Variants of a minibinder against an anti-sigma factor antagonist

The target is an anti-sigma factor antagonist from Streptomycetaceae.

Target sequence: MTLESGGAAVGRFTVTENGSPGEQGESVLRLTGELDHDSAPTLRTAFARWDDAGATRVLVDCSGLDFCDSTGINLLLDARTRAQARGGIVALVGMTPRVARVFEITGAATLFPRYASLAEARTAAAD

Starting binder sequence: SPKEKREIFQQLLETYEKMYENKYIKGEKIDPKLIKKYKNLIKKFRKINPELAELFQKQLEKIL

Structure prediction before any mutation:
């Protein structure tokens, strides 16, 4: 299967990676904008870097995420599967009500650990 | 097409919200036409995204 839409919409979606690949297995990916068919490659590339680094906790900060469609959900599910294969997790942090509703309606919400904030996610890990 | 995939996904979300409103907000039986529409949308969506279609199917089973 060849990728036919490798380009994402410029300036609408960004991923800010917090931390360095390879550090203790944790990463924070801060999403801003809309996650859809056009922007998915940007996030997929970020996940690949942290997968390669062996991250065991991938925290996806959704506080700036305004929209997520089925392509975005699949990408998150694929990342979850790869993390689980190495004994890790993908957690969703700070979902807006609009995005949270999509995850609830699809039933995908129960598949991810969820936290209201990065502080809560990090506190939970310490316990 | 990406447009058709997005449109079917949106209709699934909207139809579920209407079923939810019937059952949980109004306290009524879910309109059979909405159930039929939702099932047809799942069938179409399964050709595009089988994994998410299964999640939508499980959501239908829970709300019924």
């Amino acid at each position: 299967m060849t990728l036919e839409s490798g380009g994402a919409a410029v300036g609408r979606f960004t991923v800010t990676e917090n931390g360095s690949p390879g550090e203790q297995g944790e990463s924070v990916l801060r999403l801003t904008g809309e996650l859809d068919h056009d922007s998915a490659p940007t996030l997929r590339t970020a996940f690949a870097r942290w997968d390669d680094a062996g991250a065991t906790r991938v925290l996806v900060d959704c506080s700036g995420l305004d929209f997520c469609d089925s392509t975005g959900i699949n990408l998150l599910l694929d990342a979850r599967t790869r993390a689980q294969a190495r004994g890790g997790i993908v957690a969703l942090v700070g979902m807006t009500p609009r995005v949270a509703r999509v995850f609830e309606i699809t039933g995908a919400a129960t598949l991810f650990p969820r936290y209201a904030s990065l502080a809560e996610a990090r506190t939970a890990a310490a316990d | 097409s990406p447009k058709e995939k997005r449109e079917i996904f949106q209709q699934l979300l909207e139809t579920y919200e209407k079923m939810y409103e019937n059952k949980y907000i109004k306290g009524e039986k879910i309109d059979p036409k909405l159930i039929k529409k939702y099932k047809n949308l799942i069938k179409k969506f399964r050709k595009i995204n089988p994994e998410l279609a299964e999640l939508f199917q499980k959501q239908l089973e829970k709300i019924l």

All structures and effects on binding are computed, and none has been measured experimentally.

The first variant has valine in place of Leu52, a residue in the binder's third helix that rests against target Ser70. This replacement is predicted to be highly beneficial for binding. Val52 keeps Ser70 and adds target Ile73. Elsewhere, binder Phe9 reaches Ile73, binder Phe45 meets Ser70, and binder Glu51 hydrogen bonds to target Asn74. A side chain branched close to the backbone may let the surfaces settle together better than leucine does. This variant becomes the parent, the design on which further replacements are made.

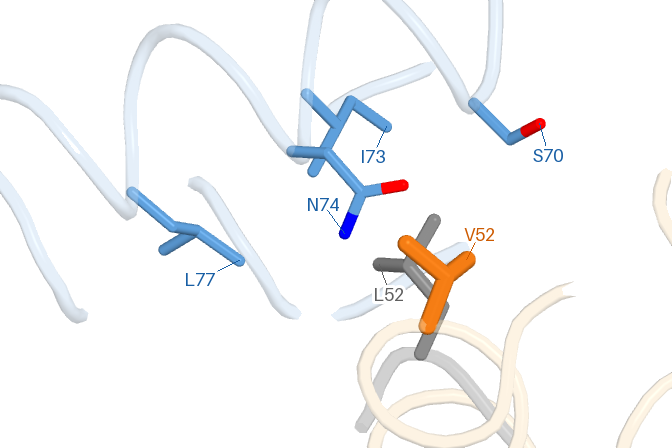
Valine (orange) in place of binder Leu52 (gray), with target Ser70, Ile73, Asn74 and Leu77 in blue. Dashes in these pictures mark polar contacts in a single prediction; the text goes by what most predictions agree on, which may be fewer bonds.

Next comes leucine in place of Phe45, which lies in the second helix and contacts target Ser70. Taken alone, this variant is expected to bind less tightly than the parent. Leu45 only grazes Ser70, although binder Asn49 gains a hydrogen bond to that residue's backbone. Leucine probably lacks the reach of the aromatic ring, and Phe45 stays.

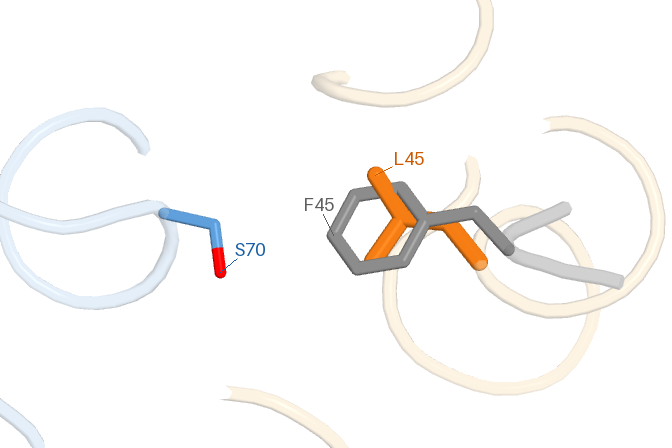
Leucine in place of binder Phe45, with target Ser70.

The same position, with its ring against target Ser70, now receives serine in place of Phe45. The predicted outcome is a large loss of binding. Ser45 makes no lasting contact. Binder Asn49 and Val52 lean on target Asn74, but the hydrogen bonds from binder Lys5 to target Thr71 and from binder Glu51 to Asn74 disappear. Together with the leucine result, this suggests a need for nonpolar bulk here. The parent is kept.

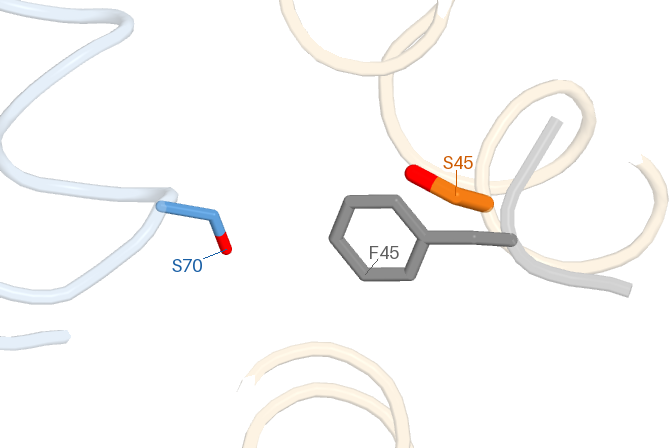
Serine in place of binder Phe45, with target Ser70.

In the first helix, phenylalanine goes in place of Leu13, which sits against target Val102 and Ile105. Modelled affinity is far lower than the parent's. The variant cannot be placed reliably on the target, so its contacts are unknown. The rigid ring may be too large for this nonpolar patch, and Leu13 is retained.

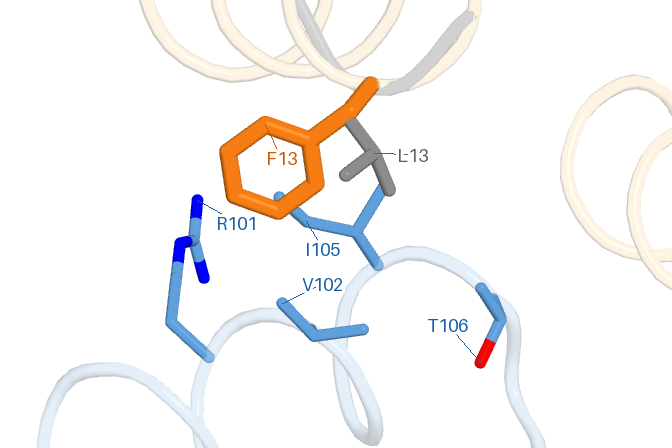
Phenylalanine in place of binder Leu13, laid onto the parent's pose, with target Arg101, Val102, Ile105 and Thr106.

A double variant has tyrosine in place of Asn49, a loop residue that hydrogen bonds to target Asn74, and tyrosine in place of Phe56, which contacts target Thr106 from the third helix. Introduced into the parent, the pair produces a large predicted loss in binding. No dependable arrangement of the complex emerges. Crowding at the loop or burial of a hydroxyl at position 56 could be responsible, but the effects cannot be separated. Neither replacement is kept.

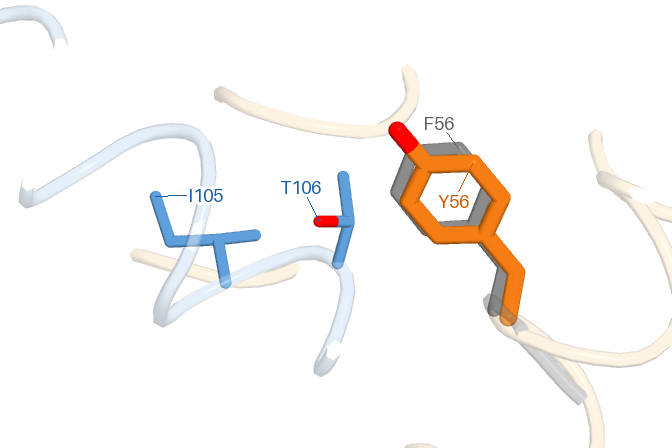
Tyrosine in place of binder Phe56, laid onto the parent's pose, with target Ile105 and Thr106.

The next variant has tyrosine in place of Gln59. This third-helix glutamine hydrogen bonds to the backbone of target Glu104 and Ile105 and lies along Ile105, Thr106 and Gly107. The replacement is predicted to be highly detrimental to binding, and the binder's position on the target becomes uncertain. A slim amide suits the exposed backbone at the end of a target helix, and tyrosine probably cannot reproduce that geometry. Gln59 stays.

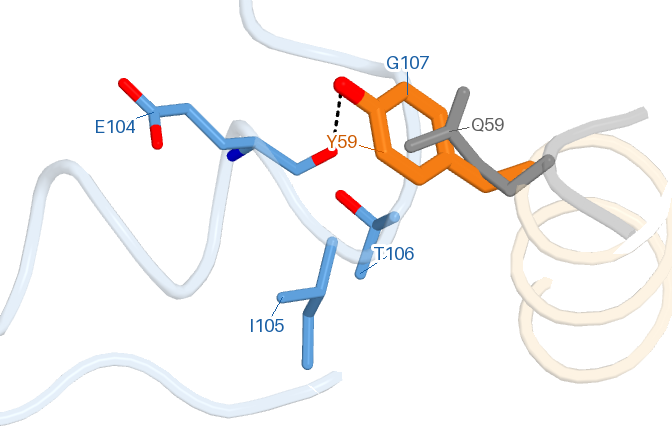
Tyrosine in place of binder Gln59, with target Glu104, Ile105, Thr106 and Gly107.

Also in the third helix, threonine goes in place of Glu51, which hydrogen bonds to target Asn74, contacts Leu77 and sits near the negative charge of Asp78. This variant is expected to bind more tightly than the parent. Thr51 only brushes Asn74 and Leu77, so relief of the repulsion between the acidic side chains likely outweighs the lost contacts. The new parent carries Thr51 and Val52.

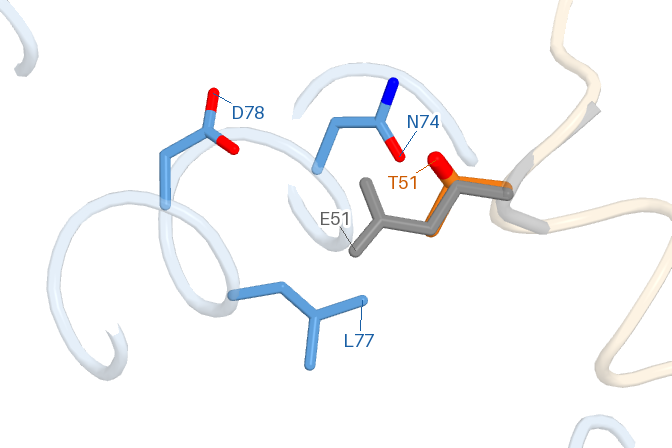
Threonine in place of binder Glu51, with target Asn74, Leu77 and Asp78.

Glutamine in place of Arg6 is then combined with phenylalanine in place of Tyr38. Arg6, in the first helix, forms a salt bridge with target Asp36 and rests on Phe67, while Tyr38, in the second, has no regular contact with the target. The computed outcome is a gain in binding. Gln6 trades the arginine's contacts for a hydrogen bond to target Asp69, and Phe38 remains out of contact. The new bond may suit this target loop better, or Phe38 may improve the binder's own packing, and neither is tested alone. Both pass into the parent.

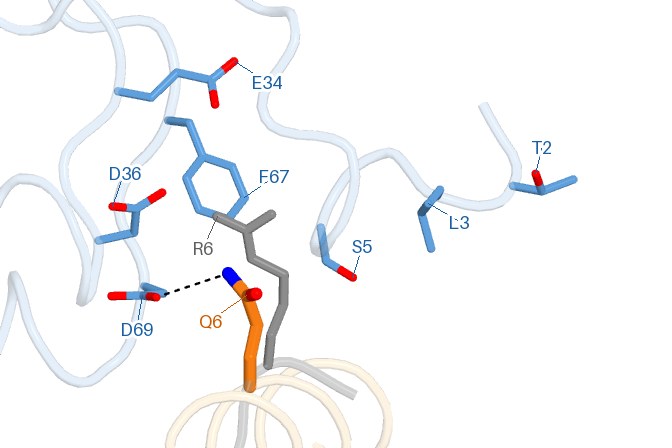
Glutamine in place of binder Arg6, with nearby target residues including Asp36, Phe67 and Asp69.

The following variant has isoleucine in place of Val52, which contacts target Ser70 and Ile73. Its predicted affinity is similar to the parent's. Ile52 holds those contacts and adds target Asn74, while binder Phe9 loses Ile73. Isoleucine shares valine's branching at the beta carbon, which suggests that shape is what sets both apart from leucine. The parent keeps Val52.

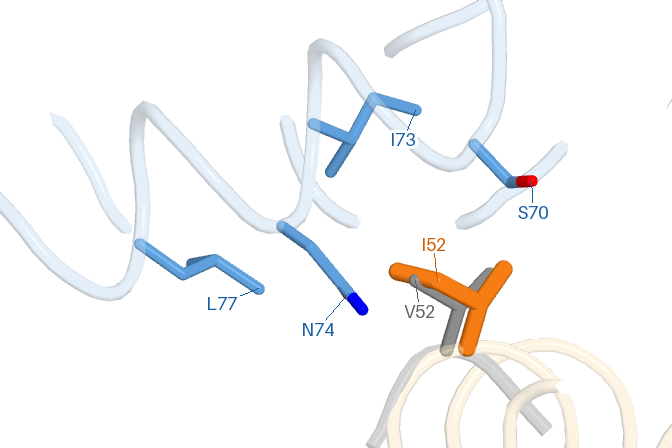
Isoleucine in place of binder Val52, with target Ser70, Ile73, Asn74 and Leu77.

Arginine goes in place of Lys5, a first-helix residue that only skims target Ser70 and Thr71 in this parent. The replacement produces no net change in modelled binding. Arg5 hydrogen bonds to target His37 and Thr71, but such bonds may only repay the cost of taking a flexible, charged group away from water. Lys5 remains.

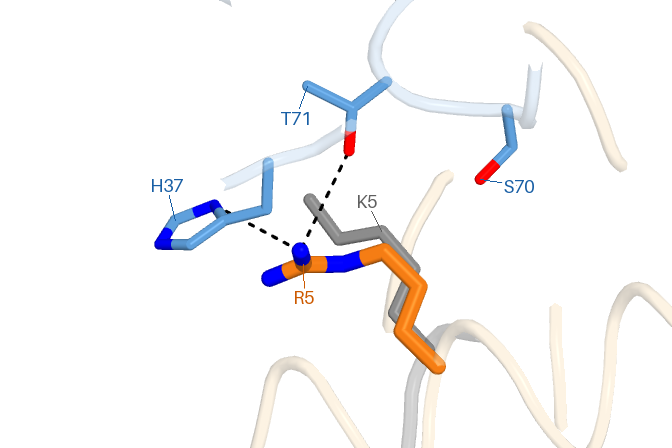
Arginine in place of binder Lys5, with target His37, Ser70 and Thr71.

Another pair puts leucine in place of Phe9 and arginine in place of Leu55. From the first helix, Phe9 spans target Asp69, Ser70, Ile73, Val102 and Thr106. From the third, Leu55 meets target Ala108 and Leu111. Applied to this binder, the pair is predicted to be very detrimental to binding, and it yields no trustworthy model of the complex. Shrinking a central ring and putting a charge against nonpolar residues are both plausible causes, though neither is isolated. The parent is unchanged.

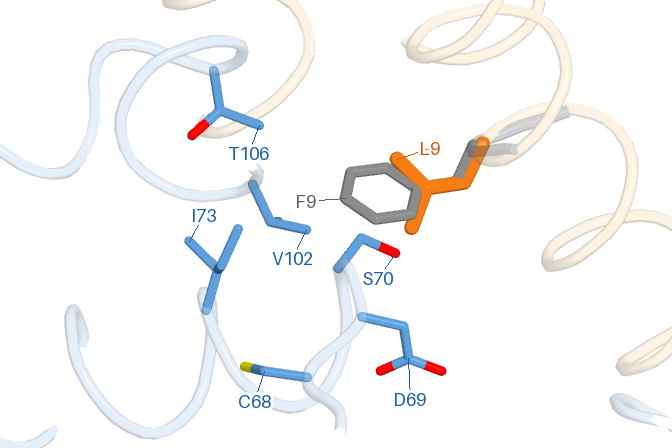
Leucine in place of binder Phe9, laid onto the parent's pose, with target Cys68, Asp69, Ser70, Ile73, Val102 and Thr106.

Next is glutamine in place of Glu17, a first-helix residue that forms a salt bridge with target Arg101 and touches Ile105. Taken alone, this variant is expected to bind about as tightly as the parent. Gln17 hydrogen bonds to Arg101 and no longer rests on Ile105. A neutral polar partner seems to serve the arginine about as well as a charged one. Glu17 stays.

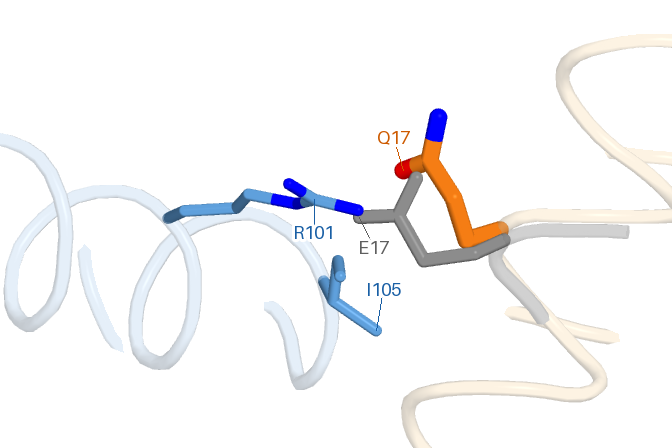
Glutamine in place of binder Glu17, with target Arg101 and Ile105.

Methionine goes in place of Leu55, the binder's contact with target Ala108 and Leu111. The predicted outcome is no real change in binding. Met55 keeps Ala108 and exchanges Leu111 for target Ile73 and Thr106, while binder Gln6 picks up target Phe67. The flexible side chain apparently finds different but equivalent packing. The parent keeps Leu55.

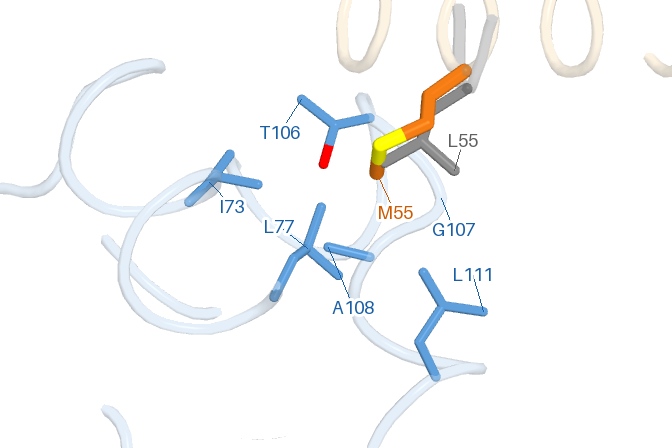
Methionine in place of binder Leu55, with target residues including Ile73, Thr106, Ala108 and Leu111.

Methionine in place of Leu55 is now paired with isoleucine in place of Phe56. In the parent, the leucine touches target Ala108 and Leu111, and the phenylalanine touches Thr106. Computed affinity is similar to the parent's. Met55 lies against target Leu77, Thr106 and Ala108, and Ile56 preserves the Thr106 contact. Binder Gln6 gains target Phe67, and binder Phe9 loses target Ile73. At least beside methionine, position 56 does not seem to need an aromatic ring. The pair is not carried forward.

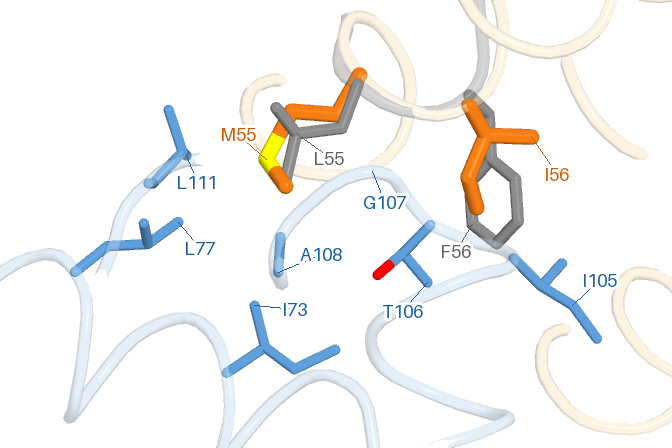
Methionine and isoleucine in place of binder Leu55 and Phe56, with target residues including Leu77, Thr106, Ala108 and Leu111.

In the first helix, histidine goes in place of Lys5, which lightly touches target Ser70 and Thr71, and glycine in place of Leu13, which covers target Val102 and Ile105. Introduced into the parent, these produce a predicted loss in binding. His5 has no persistent contact, and Gly13 scarcely reaches Ile105. Binder Phe9 loses target Ile73, although binder Asn49 gains a hydrogen bond to the Ser70 backbone and binder Phe56 meets Ile105. Glycine probably leaves a gap and loosens the helix, but histidine may also contribute. Both are dropped.

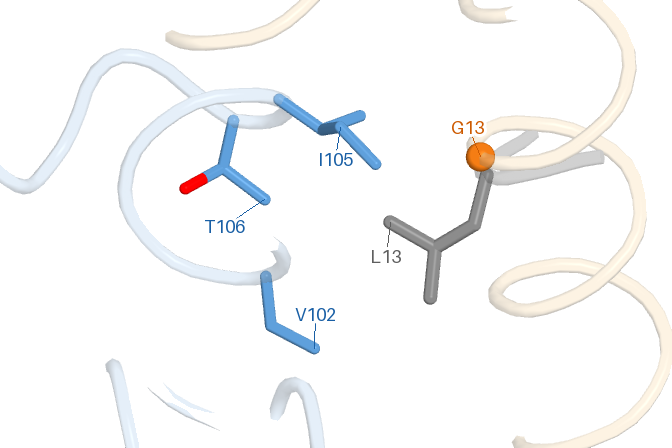
Glycine in place of binder Leu13, with target Val102, Ile105 and Thr106.

A further variant has leucine in place of Lys3, a first-helix residue with no stable target contact, and serine in place of Thr51, which brushes target Asn74 and Leu77. The pair is predicted to be neutral for binding. Leu3 stays out of contact, and Ser51 touches the same residues just as lightly. This fits the idea that position 51 mainly needs to avoid a negative charge. The parent stands.

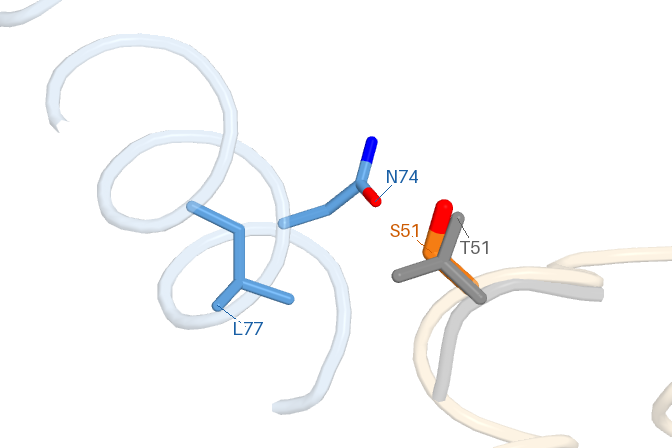
Serine in place of binder Thr51, with target Asn74 and Leu77.

The best design overall has glutamine in place of Arg6, phenylalanine in place of Tyr38, threonine in place of Glu51 and valine in place of Leu52. It is predicted to bind far better than the starting binder, and its interface is modelled with confidence.

Final binder sequence: SPKEKQEIFQQLLETYEKMYENKYIKGEKIDPKLIKKFKNLIKKFRKINPTVAELFQKQLEKIL

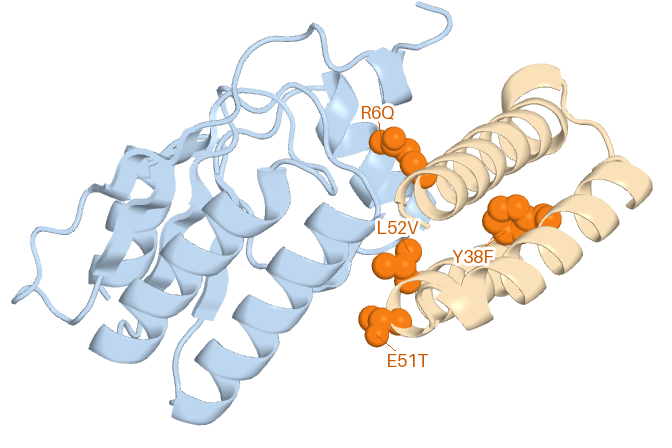
The final complex, with the target in pale blue, the binder in pale orange and the side chains that differ from the start as orange spheres.

The predictions favor a binder that lays closely fitting nonpolar side chains over target Ser70, Ile73, Val102, Ile105, Thr106, Ala108 and Leu111. On the binder, that means phenylalanine at 9 and 45, leucine at 13, and beta-branched valine or isoleucine at 52, with Tyr16 also resting on target Ile105. Position 55 accepts leucine or methionine, and 56 accepts phenylalanine or, alongside Met55, isoleucine. Around this core, they favor binder Gln59 against the backbone of target Glu104 and Ile105, a small neutral residue at 51, and glutamate or glutamine at 17 facing target Arg101. Binder Gln6, bonded to target Asp69, is supported only together with Phe38.

The predictions disfavor an acidic residue at binder position 51 near target Asp78, leucine at 52, smaller side chains at 45, and aromatic rings at 13 or 59. Tyr49 with Tyr56, Leu9 with Arg55, and His5 with Gly13 are disfavored as pairs. Extra hydrogen bonds alone, as with Arg5, need not improve predicted binding.